# Antibody Side Chains Facing a Glycosyltransferase 2-like Domain

The target was a glycosyltransferase 2-like domain-containing protein from the Terrabacteria group, possibly one domain of a longer chain. Such domains typically belong to enzymes that transfer sugars.

Target sequence: MPQVSIVTPCYNAEKFISKAIDSFRNQTFTDWEYIIVDDGSTDNSAEIVSHYMQLETRLKLVKQSNTGLCITRNNGLKASSP

The site combined helical residues (among them Ser18, Asp22, Glu47, Ile48, His51 and Gln54), the strand residues Asp38 and Lys63, and loops around Gly40 to Asn44 and Gln64 to Ser65. It was largely polar, with acidic Asp22, Asp38 and Glu47, basic Lys63, and a greasy patch at Ile48 and Leu55.

The binder was an antibody Fv, a heavy and a light variable domain, numbered sequentially along each chain.

Starting design: VH: EVQLVQSGPELKKPGASVKVSCKASGYTSTDSIINWVRQAPGQGLEWMGWIFTYDGIPTYADDFKGRFVFSLDTSVSTAYLQISSLKAEDTAVYYCERRSSADNWGQGTLVTVSS VL: DIQVTQSPSSLSASVGDRVTITCITSTDIVNDVNWYQQKPGKVPKLLISGASTLQPGVPSRFSGSGSGTDFTLTISSLQPEDVATYYCLQRYNLPKTFGQGTKVEIK

Predicted structure:
């Protein structure tokens, strides 16, 4: 069970998502999970997250149709570990 | 717009190796997923895997773990597919593909393996 | 792996006919399906992303629908230049998997 769950919405963020994931991987605190909720991206965003999931077991991806920021955050919270 | 230009057709004997190039022209982001897709003659499309240009780390579909190697040379904006120990069933067109806001396919490289 | 079953494997229709191609996935993939067109001797071309989003420059006679496990590509009025093999692709999970293709011909 991670002590901290980070939930981040994602839509067409291919230019930024690698740096965001790397910033969490470089933390001195290691007992975290990072849940990225992809809200129907049309770029490489979801593929990049999937790539990192093979290297980083603390990273999770939740995919959904484009439903907007509020619903996206709620779906990420439902996917987080208790 | 990014264009993907692949190397020309190859005729090889079983047991040989081949290296297919896929050069990106125009502007490219270092955060690109380059997919490799195979199409045997008269057959459908088959996803082989990808390489992420940011870190150069490849991902392979299970059937392509082993003899198939993806690599990059970022100094010339080129992705490579190397196939070792060629078999007759490796005869196919090999495509590179970059998915972003616009879909970009290389023109394909026919590799023919014949004794 | 997510299995993708495409039907029919081939069809023959007249110019002006409505054509429907279906793609069924073994698990719920929300809407994470792309449709590709490959004309004879040509490279594949993306027509539709995200089950229903028509790509720029694609004629409006093409449309996509569906979610979950059942997806449909429709050509509302078949034209001679639509002779091609059509593929669906699930990109929800790795490995990405194509349907086996649907060859569309003119009678």
């Amino acid at each position: 069970m991670p002590q901290v769950s980070i939930v981040t919405p994602c839509y067409n963020a291919e230019k930024f998502i690698s740096k965001a994931i790397d910033s969490f991987r470089n933390q001195t605190f290691t007992d975290w999970e990072y849940i990225i909720v992809d809200d129907g991206s049309t770029d490489n965003s979801a593929e990049i997250v999937s790539h990192y999931m093979q290297l980083e077991t603390r990273l999770k991806l939740v995919k959904q149709s484009n439903t907007g920021l509020c619903i996206t955050r709620n779906n990420g919270l439902k996917a987080s570990s208790p | 717009e990014v264009q993907l230009v692949q190397s020309g057709p190859e005729l090889k004997k079983p047991g040989a190796s081949v290296k297919v190039s896929c050069k990106a022209s125009g502007y490219t982001s270092t955060d690109s997923i380059i997919n490799w897709v195979r199409q045997a003659p008269g057959q459908g499309l088959e996803w082989m895997g990808w390489i992420f240009t940011y870190d150069g780390i490849p991902t392979y579909a299970d059937d392509f773990k082993g003899r198939f190697v993806f690599s990059l040379d970022t100094s010339v904006s080129t992705a490579y597919l190397q196939i070792s120990s060629l078999k007759a069933e490796d005869t196919a067109v090999y495509y590179c593909e970059r998915r972003s806001s616009a879909d970009n396919w290389g023109q394909g490289t026919l590799v023919t393996v014949s004794s | 792996d997510i299995q993708v079953t495409q039907s029919p494997s081939s069809l023959s229709a007249s110019v002006g006919d409505r054509v429907t191609i279906t793609c069924i996935t073994s698990t719920d993939i929300v809407n994470d399906v792309n449709w590709y067109q490959q004309k004879p001797g040509k490279v594949p071309k993306l027509l539709i992303s995200g089950a229903s989003t028509l790509q720029p420059g694609v004629p409006s006679r093409f449309s996509g629908s569906g979610s979950g496990t059942d997806f449909t590509l429709t050509i509302s009025s078949l034209q001679p230049e639509d002779v091609a093999t059509y593929y669906c692709l699930q990109r929800y999970n790795l490995p990405k998997t194509f349907g086996q293709g649907t060859k569309v011909e003119i009678k």

Every structure and every binding outcome described here was inferred by computation; none was observed in an experiment. The working design was the best one so far, and each trial was compared with it.

## Trial 1: heavy I33L and heavy F52Y

Heavy Ile33 touched target Asn44, Glu47 and Ile48, while heavy Phe52 lay against target Ile48 and His51. The binder bearing both replacements was predicted to stick to the target better than the starting design, and it became the working design.

Leu33 kept Glu47 and Ile48 but not Asn44. Tyr52 kept both of its neighbors and added a hydrogen bond to target Ser18, a plausible benefit of its hydroxyl. Two hydrogen bonds elsewhere disappeared, and the pair's shares cannot be separated.

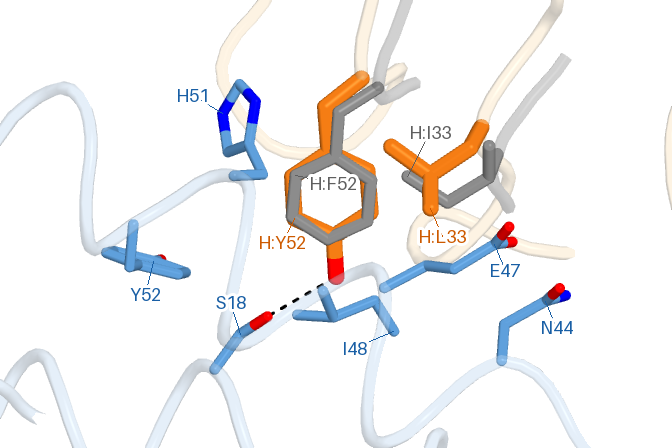
Heavy F52Y and I33L near target Ser18, Glu47, Ile48 and His51, with old side chains gray, new ones orange and target residues blue. In every panel, a dashed line is a polar contact in that particular model; the text counts only contacts that most of the models share.

## Trial 2: heavy Y52Q and light R91H

Heavy Tyr52 bonded to target Ser18 and touched Ile48 and His51. Light Arg91 formed a salt bridge with target Glu47, and its backbone bonded to Lys63. With these two replacements, the complex was expected to form far less readily, so the working design stayed.

Gln52 kept the bond to Ser18 and the contact with His51 but lost Ile48. His91 kept only a faint contact with Glu47. Losing aromatic surface and a charge pair probably both hurt, in unknown proportion.

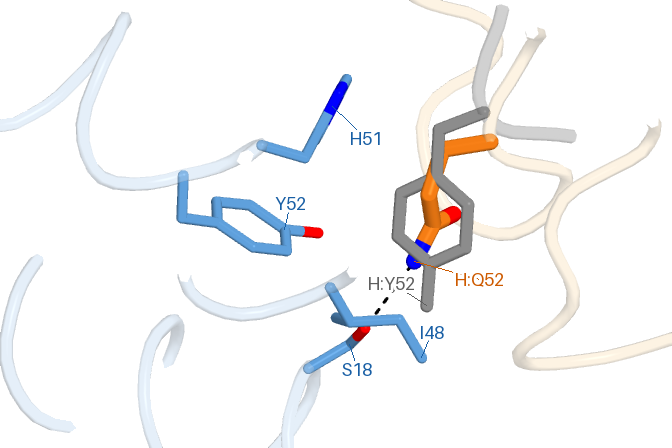
Heavy Y52Q near target Ser18, Ile48, His51 and Tyr52.

## Trial 3: heavy Y52F and light V30I

Heavy Tyr52 had the contacts just described; light Val30 touched target Gln64 and Ser65. Predicted summary for Y52F with V30I: a setback, and neither was carried forward.

Phe52 still touched Ser18, Ile48 and His51, but without the hydrogen bond. Ile30 kept its neighbors and gained Lys63. The missing hydroxyl is a reasonable suspect, though V30I was not tested separately.

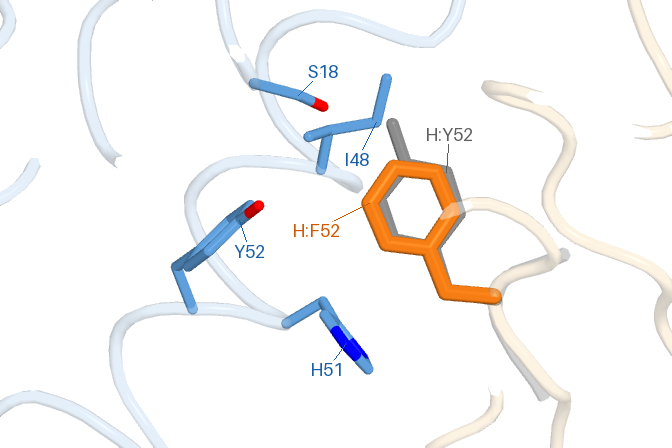
Heavy Y52F near target Ser18, Ile48, His51 and Tyr52.

## Trial 4: heavy I57G and heavy T59R

Heavy Ile57 rested against target His51 and Leu55, and heavy Thr59 touched Gln54. It was the I57G and T59R variant whose binding was assessed here, and that binding was predicted to be weaker than the working design's, which remained in place.

Gly57 retained only a trace of contact with His51. Arg59 gained a hydrogen bond to Gln54, and several contacts appeared elsewhere. Those gains evidently did not compensate, perhaps because glycine has no side chain to cover the greasy patch.

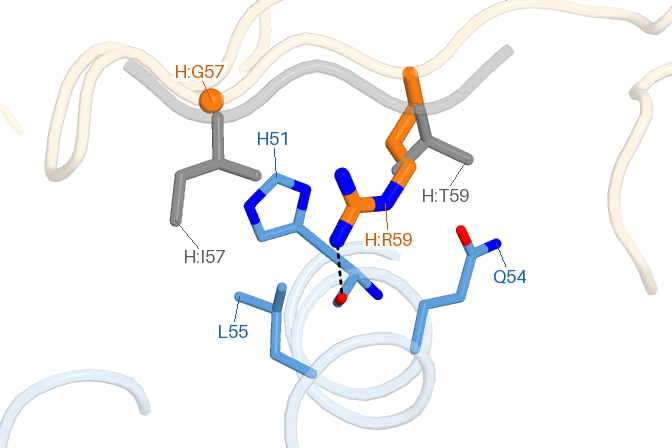
Heavy T59R and I57G near target His51, Gln54 and Leu55.

## Trial 5: heavy D55L and light L94F

Heavy Asp55 hydrogen-bonded to target His51 and lay against it. Light Leu94 had only marginal contact with Ser50 and Gln54. With D55L and L94F in place, the binder was predicted to underperform the working design by a wide margin, and the design was not updated.

Leu55 turned up against target Tyr52 instead of His51, while Phe94 remained marginal. Leucine cannot replace aspartate's charge or hydrogen bond, which probably mattered here despite new contacts elsewhere.

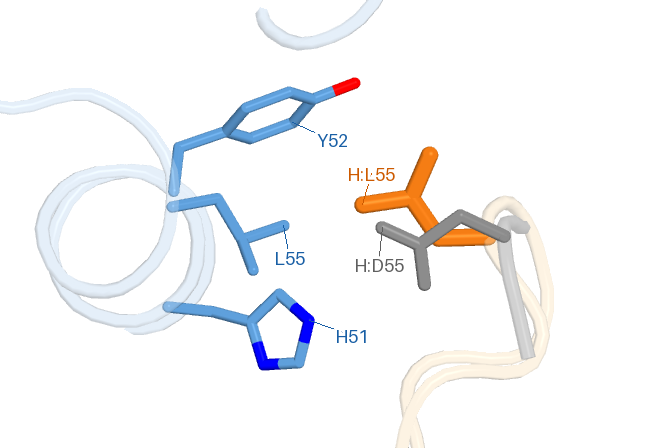
Heavy D55L near target His51, Tyr52 and Leu55.

## Trial 6: heavy L33D and heavy Y54I

Heavy Leu33 touched target Glu47 and Ile48. Heavy Tyr54 lay against Ser18 and hydrogen-bonded to Asp22. The binder bearing both replacements was predicted to perform far below the working design, which stood.

The model could not place either new side chain reliably, so there are no contacts to interpret. One possible reason is that Asp33 would bring negative charge toward Glu47.

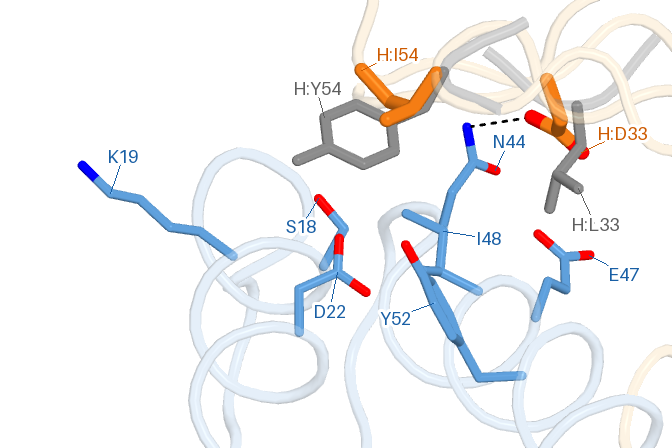
Heavy L33D and Y54I near target Ser18, Asp22, Glu47 and Ile48.

## Trial 7: heavy L33H and heavy Y52V

The same Leu33 was replaced again, this time alongside heavy Tyr52, which bonded to target Ser18 and touched Ile48 and His51. The binder bearing L33H and Y52V was predicted to stick to the target far worse than the working design, so both were dropped.

Again the new side chains had no dependable placement. Valine has neither tyrosine's ring nor its hydroxyl, which may be part of the explanation.

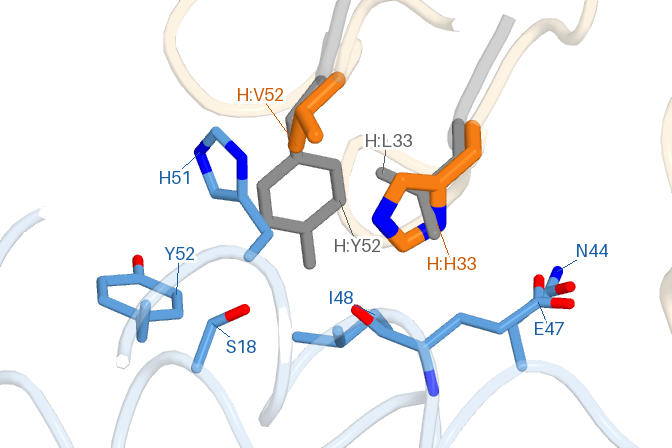
Heavy L33H and Y52V near target Ser18, Glu47, Ile48 and His51.

## Trial 8: heavy S32D and light D32Y

Heavy Ser32 had no lasting contact with the target. Light Asp32 formed a salt bridge with target Lys63. With these replacements, the complex was expected to form more readily, and both were carried into the working design.

Light Tyr32 hydrogen-bonded to Asp38 and to the backbone of Asp38 and Gly40, and it touched Gly40 and Lys63. Heavy Asp32 still made no steady contact. Elsewhere, heavy Arg99 gained a hydrogen bond to Asn44 and a salt bridge with Glu47. Tyrosine's size and polarity may suit this loop, but the pair was not separated.

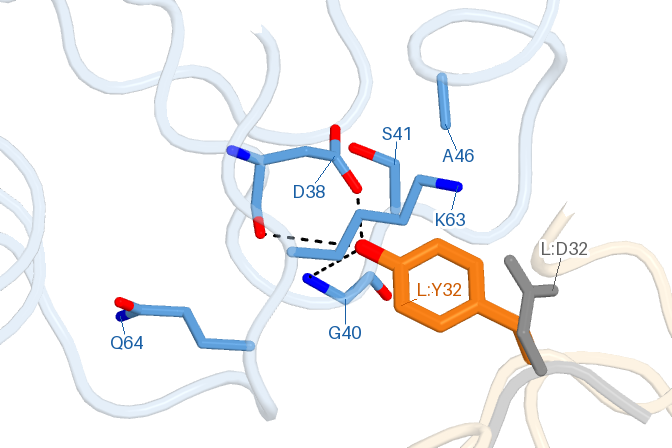
Light D32Y near target Asp38, Gly40, Ser41 and Lys63.

## Trial 9: light Y32K and light N93Y

Light Tyr32 held the contacts just gained, and light Asn93 hydrogen-bonded to target Lys63. Predicted summary for Y32K with N93Y: a setback, leaving the working design unchanged.

Lys32 formed a salt bridge with Asp38 and bonded to the backbone of Ser41, but lost Gly40 and Lys63. Tyr93 only grazed Lys63, and heavy Arg99 lost its links to Asn44 and Glu47. A single charge pair probably did not replace tyrosine's broader contact.

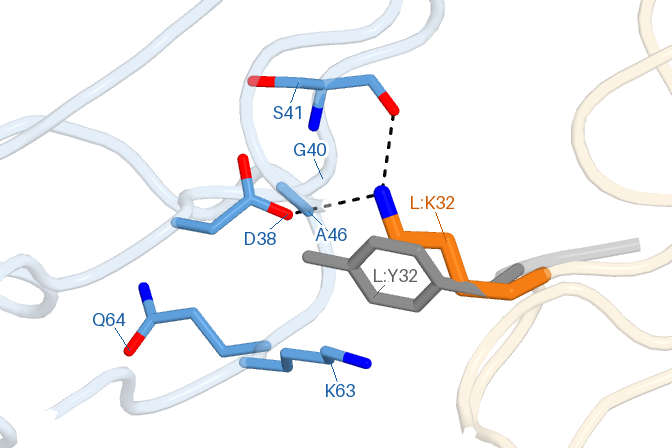
Light Y32K near target Asp38, Gly40, Ser41 and Lys63.

## Trial 10: heavy D55K and light V30I

Heavy Asp55 bonded to target His51, and light Val30 touched Gln64 and Ser65. It was the D55K and V30I variant whose binding was assessed here, and that binding was predicted to be far weaker than the working design's, which was kept.

Lys55 sat near target Arg25, where two positive charges would be expected to repel. Ile30 again added Lys63. Heavy Tyr52 also lost its bond to Ser18.

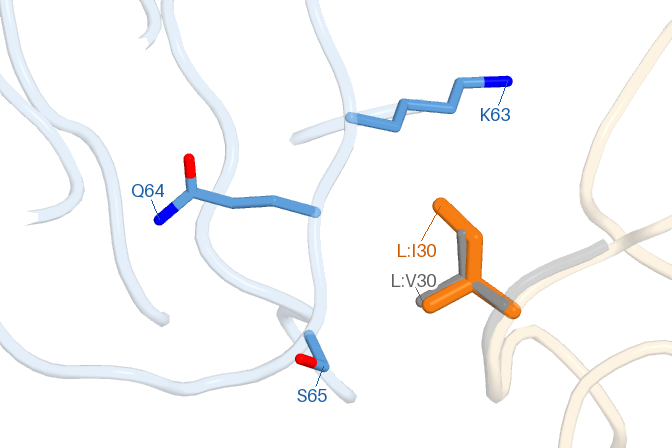
Light V30I near target Lys63, Gln64 and Ser65.

## Trial 11: heavy L33A and light Y92F

Heavy Leu33 now touched target Asn44, Glu47 and Ile48. Light Tyr92 touched Lys63 and bonded to it through its backbone. With L33A and Y92F in place, the binder was predicted to underperform the working design, and neither was adopted.

Ala33 kept only a slight contact with Asn44, whereas Phe92 preserved both of its interactions. That makes the smaller side chain at heavy 33 the likelier cause, though not a proven one.

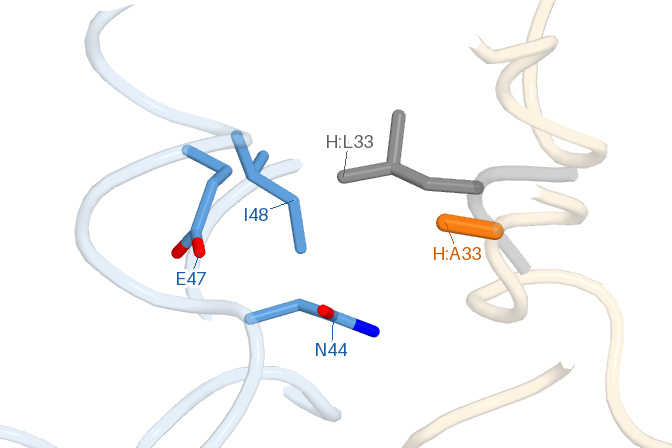
Heavy L33A near target Asn44, Glu47 and Ile48.

## Trial 12: heavy Y54E and light R91A

Heavy Tyr54 touched target Ser18 and bonded to Asp22. Light Arg91 formed a salt bridge with Glu47 and bonded to the backbone of Ser41 and Asp43. The binder bearing both replacements was predicted to perform worse than the working design, which stayed.

Glu54 sat near Asp22, a pairing of negative charges, and Ala91 had almost no contact with Glu47. Both changes fit the poorer outcome.

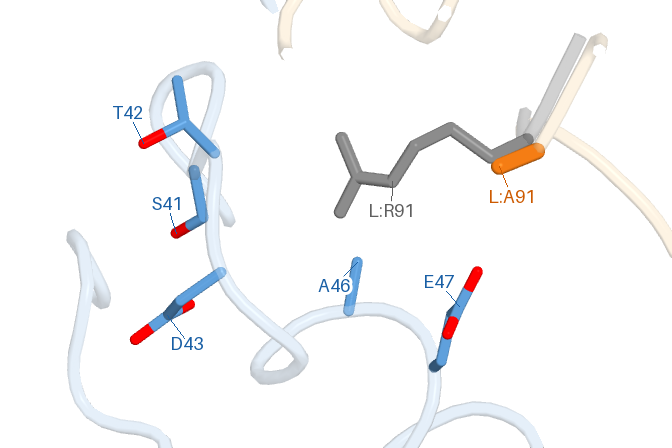
Light R91A near target Ser41, Asp43 and Glu47.

## Trial 13: heavy Y52A and light Y32H

Heavy Tyr52 served target Ser18, Ile48 and His51; light Tyr32 served Asp38, Gly40 and Lys63. The binder bearing Y52A and Y32H was predicted to stick to the target far worse than the working design, and both were discarded.

Ala52 kept only His51, and His32 made only glancing contacts. Light Asn31 gained Gly40, which did not make up the difference. Two tyrosines had been cut back at once, so the loss cannot be divided between them.

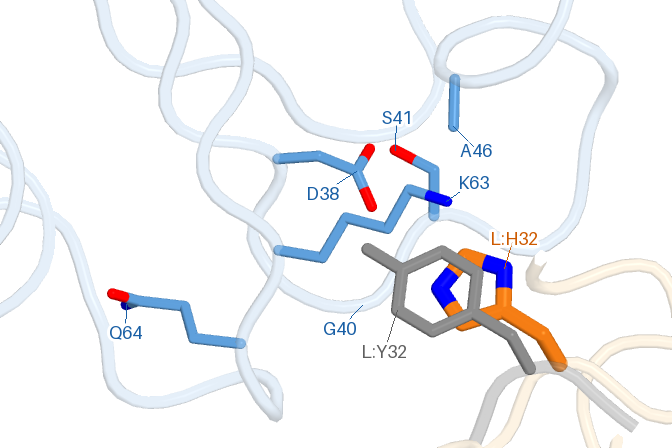
Light Y32H near target Asp38, Gly40, Ser41 and Lys63.

## Trial 14: heavy I57V and light Y32S

Heavy Ile57 touched target His51 and Leu55, while light Tyr32 had its usual contacts. With these replacements, the complex was expected to form less readily, and the working design was retained.

Val57 kept His51 but lost Leu55. Ser32 made no steady contact, and heavy Arg99 lost its salt bridge with Glu47. Both new side chains were smaller, which probably left surface uncovered.

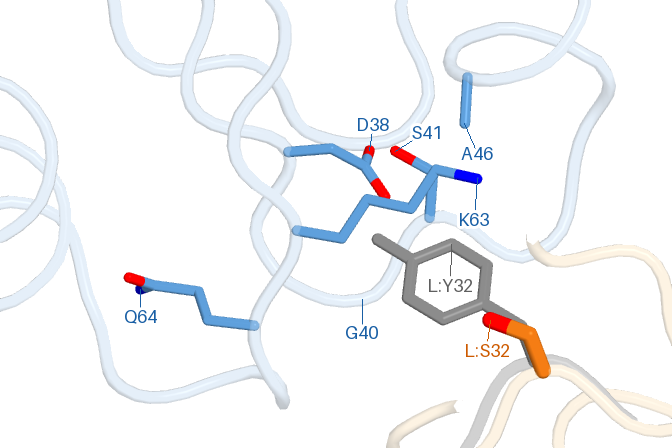
Light Y32S near target Asp38, Gly40, Ser41 and Lys63.

## Trial 15: heavy Y52H and light R91E

Heavy Tyr52 and light Arg91 held the contacts already described, the latter including the salt bridge with target Glu47. Predicted summary for Y52H with R91E: a severe setback, with nothing carried forward.

Neither new side chain could be placed with confidence. Reversing the charge at light 91 would be expected to repel Glu47.

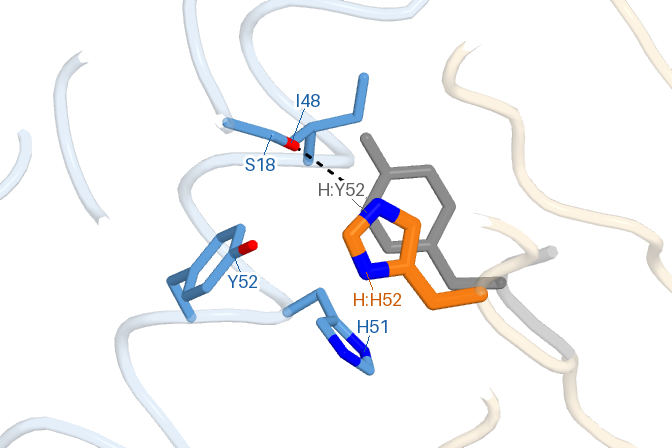
Heavy Y52H near target Ser18, Ile48, His51 and Tyr52.

## Trial 16: heavy T59K and light T53L

Heavy Thr59 hydrogen-bonded to target Gln54, and light Thr53 only brushed Thr42. It was the T59K and T53L variant whose binding was assessed here, and that binding was predicted to be about on par with the working design's, which was not replaced.

Lys59 lost the bond and had little contact with Gln54, while Leu53 made firmer contact with Thr42. The contacts do not show whether these effects offset each other or simply mattered little.

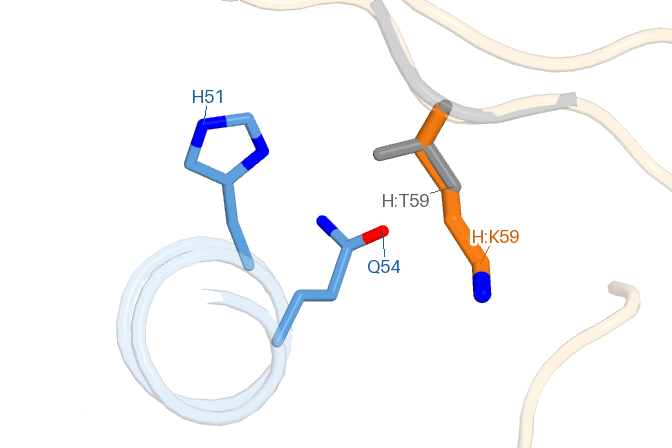
Heavy T59K near target His51 and Gln54.

## Trial 17: heavy R99D and light Y32D

Heavy Arg99 formed a salt bridge with target Glu47 and bonded to Asn44 and the backbone of Thr42. Light Tyr32 held Asp38, Gly40 and Lys63. With R99D and Y32D in place, the binder was predicted to underperform the working design, which therefore stood.

Asp99 kept a backbone bond to Asn44 but put its negative charge near Glu47, a likely penalty. Asp32 recovered the salt bridge with Lys63 but lost tyrosine's other contacts.

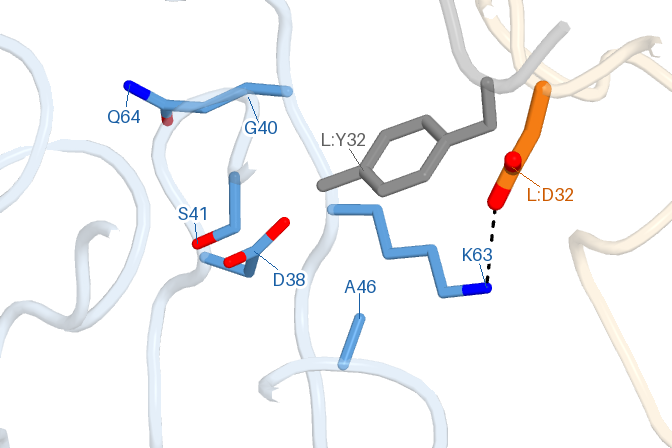
Light Y32D near target Asp38, Gly40, Ser41 and Lys63.

## The final design

The best design overall was the one from Trial 8, carrying heavy I33L, F52Y and S32D and light D32Y. It was predicted to bind far better than the start, with moderate confidence in its modelled interface.

Final design: VH: EVQLVQSGPELKKPGASVKVSCKASGYTSTDDLINWVRQAPGQGLEWMGWIYTYDGIPTYADDFKGRFVFSLDTSVSTAYLQISSLKAEDTAVYYCERRSSADNWGQGTLVTVSS VL: DIQVTQSPSSLSASVGDRVTITCITSTDIVNYVNWYQQKPGKVPKLLISGASTLQPGVPSRFSGSGSGTDFTLTISSLQPEDVATYYCLQRYNLPKTFGQGTKVEIK

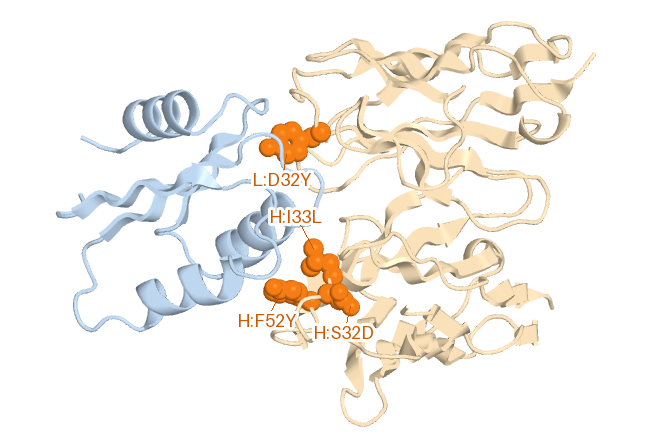
The whole final complex, with the target pale blue, the binder pale orange and the side chains that differ from the start shown as orange spheres.

## What this target wants from a binder

The predictions favored tyrosine at heavy 52, where it met target Ser18, Ile48 and His51. Glutamine, phenylalanine, valine, alanine and histidine all appeared in weaker pairs. They also favored leucine at heavy 33, beside Glu47 and Ile48; aspartate, histidine and alanine fared worse in their pairs.

At light 32, tyrosine suited the loop around Asp38 and Gly40. Lysine and aspartate each kept one salt bridge there, yet their pairs still fell short, as did those with histidine and serine.

Target Glu47 called for positive charge, supplied by light Arg91, light Lys96 and heavy Arg99. Acidic side chains near it are best avoided. Heavy Asp55 suited His51, heavy Tyr54 suited Ser18 and Asp22, and heavy Ile57 covered His51 and Leu55 better than glycine or valine did.

Heavy 59 looked more tolerant, since lysine there came with little predicted change. Because every trial changed two residues, these preferences are well-supported guesses, not isolated effects.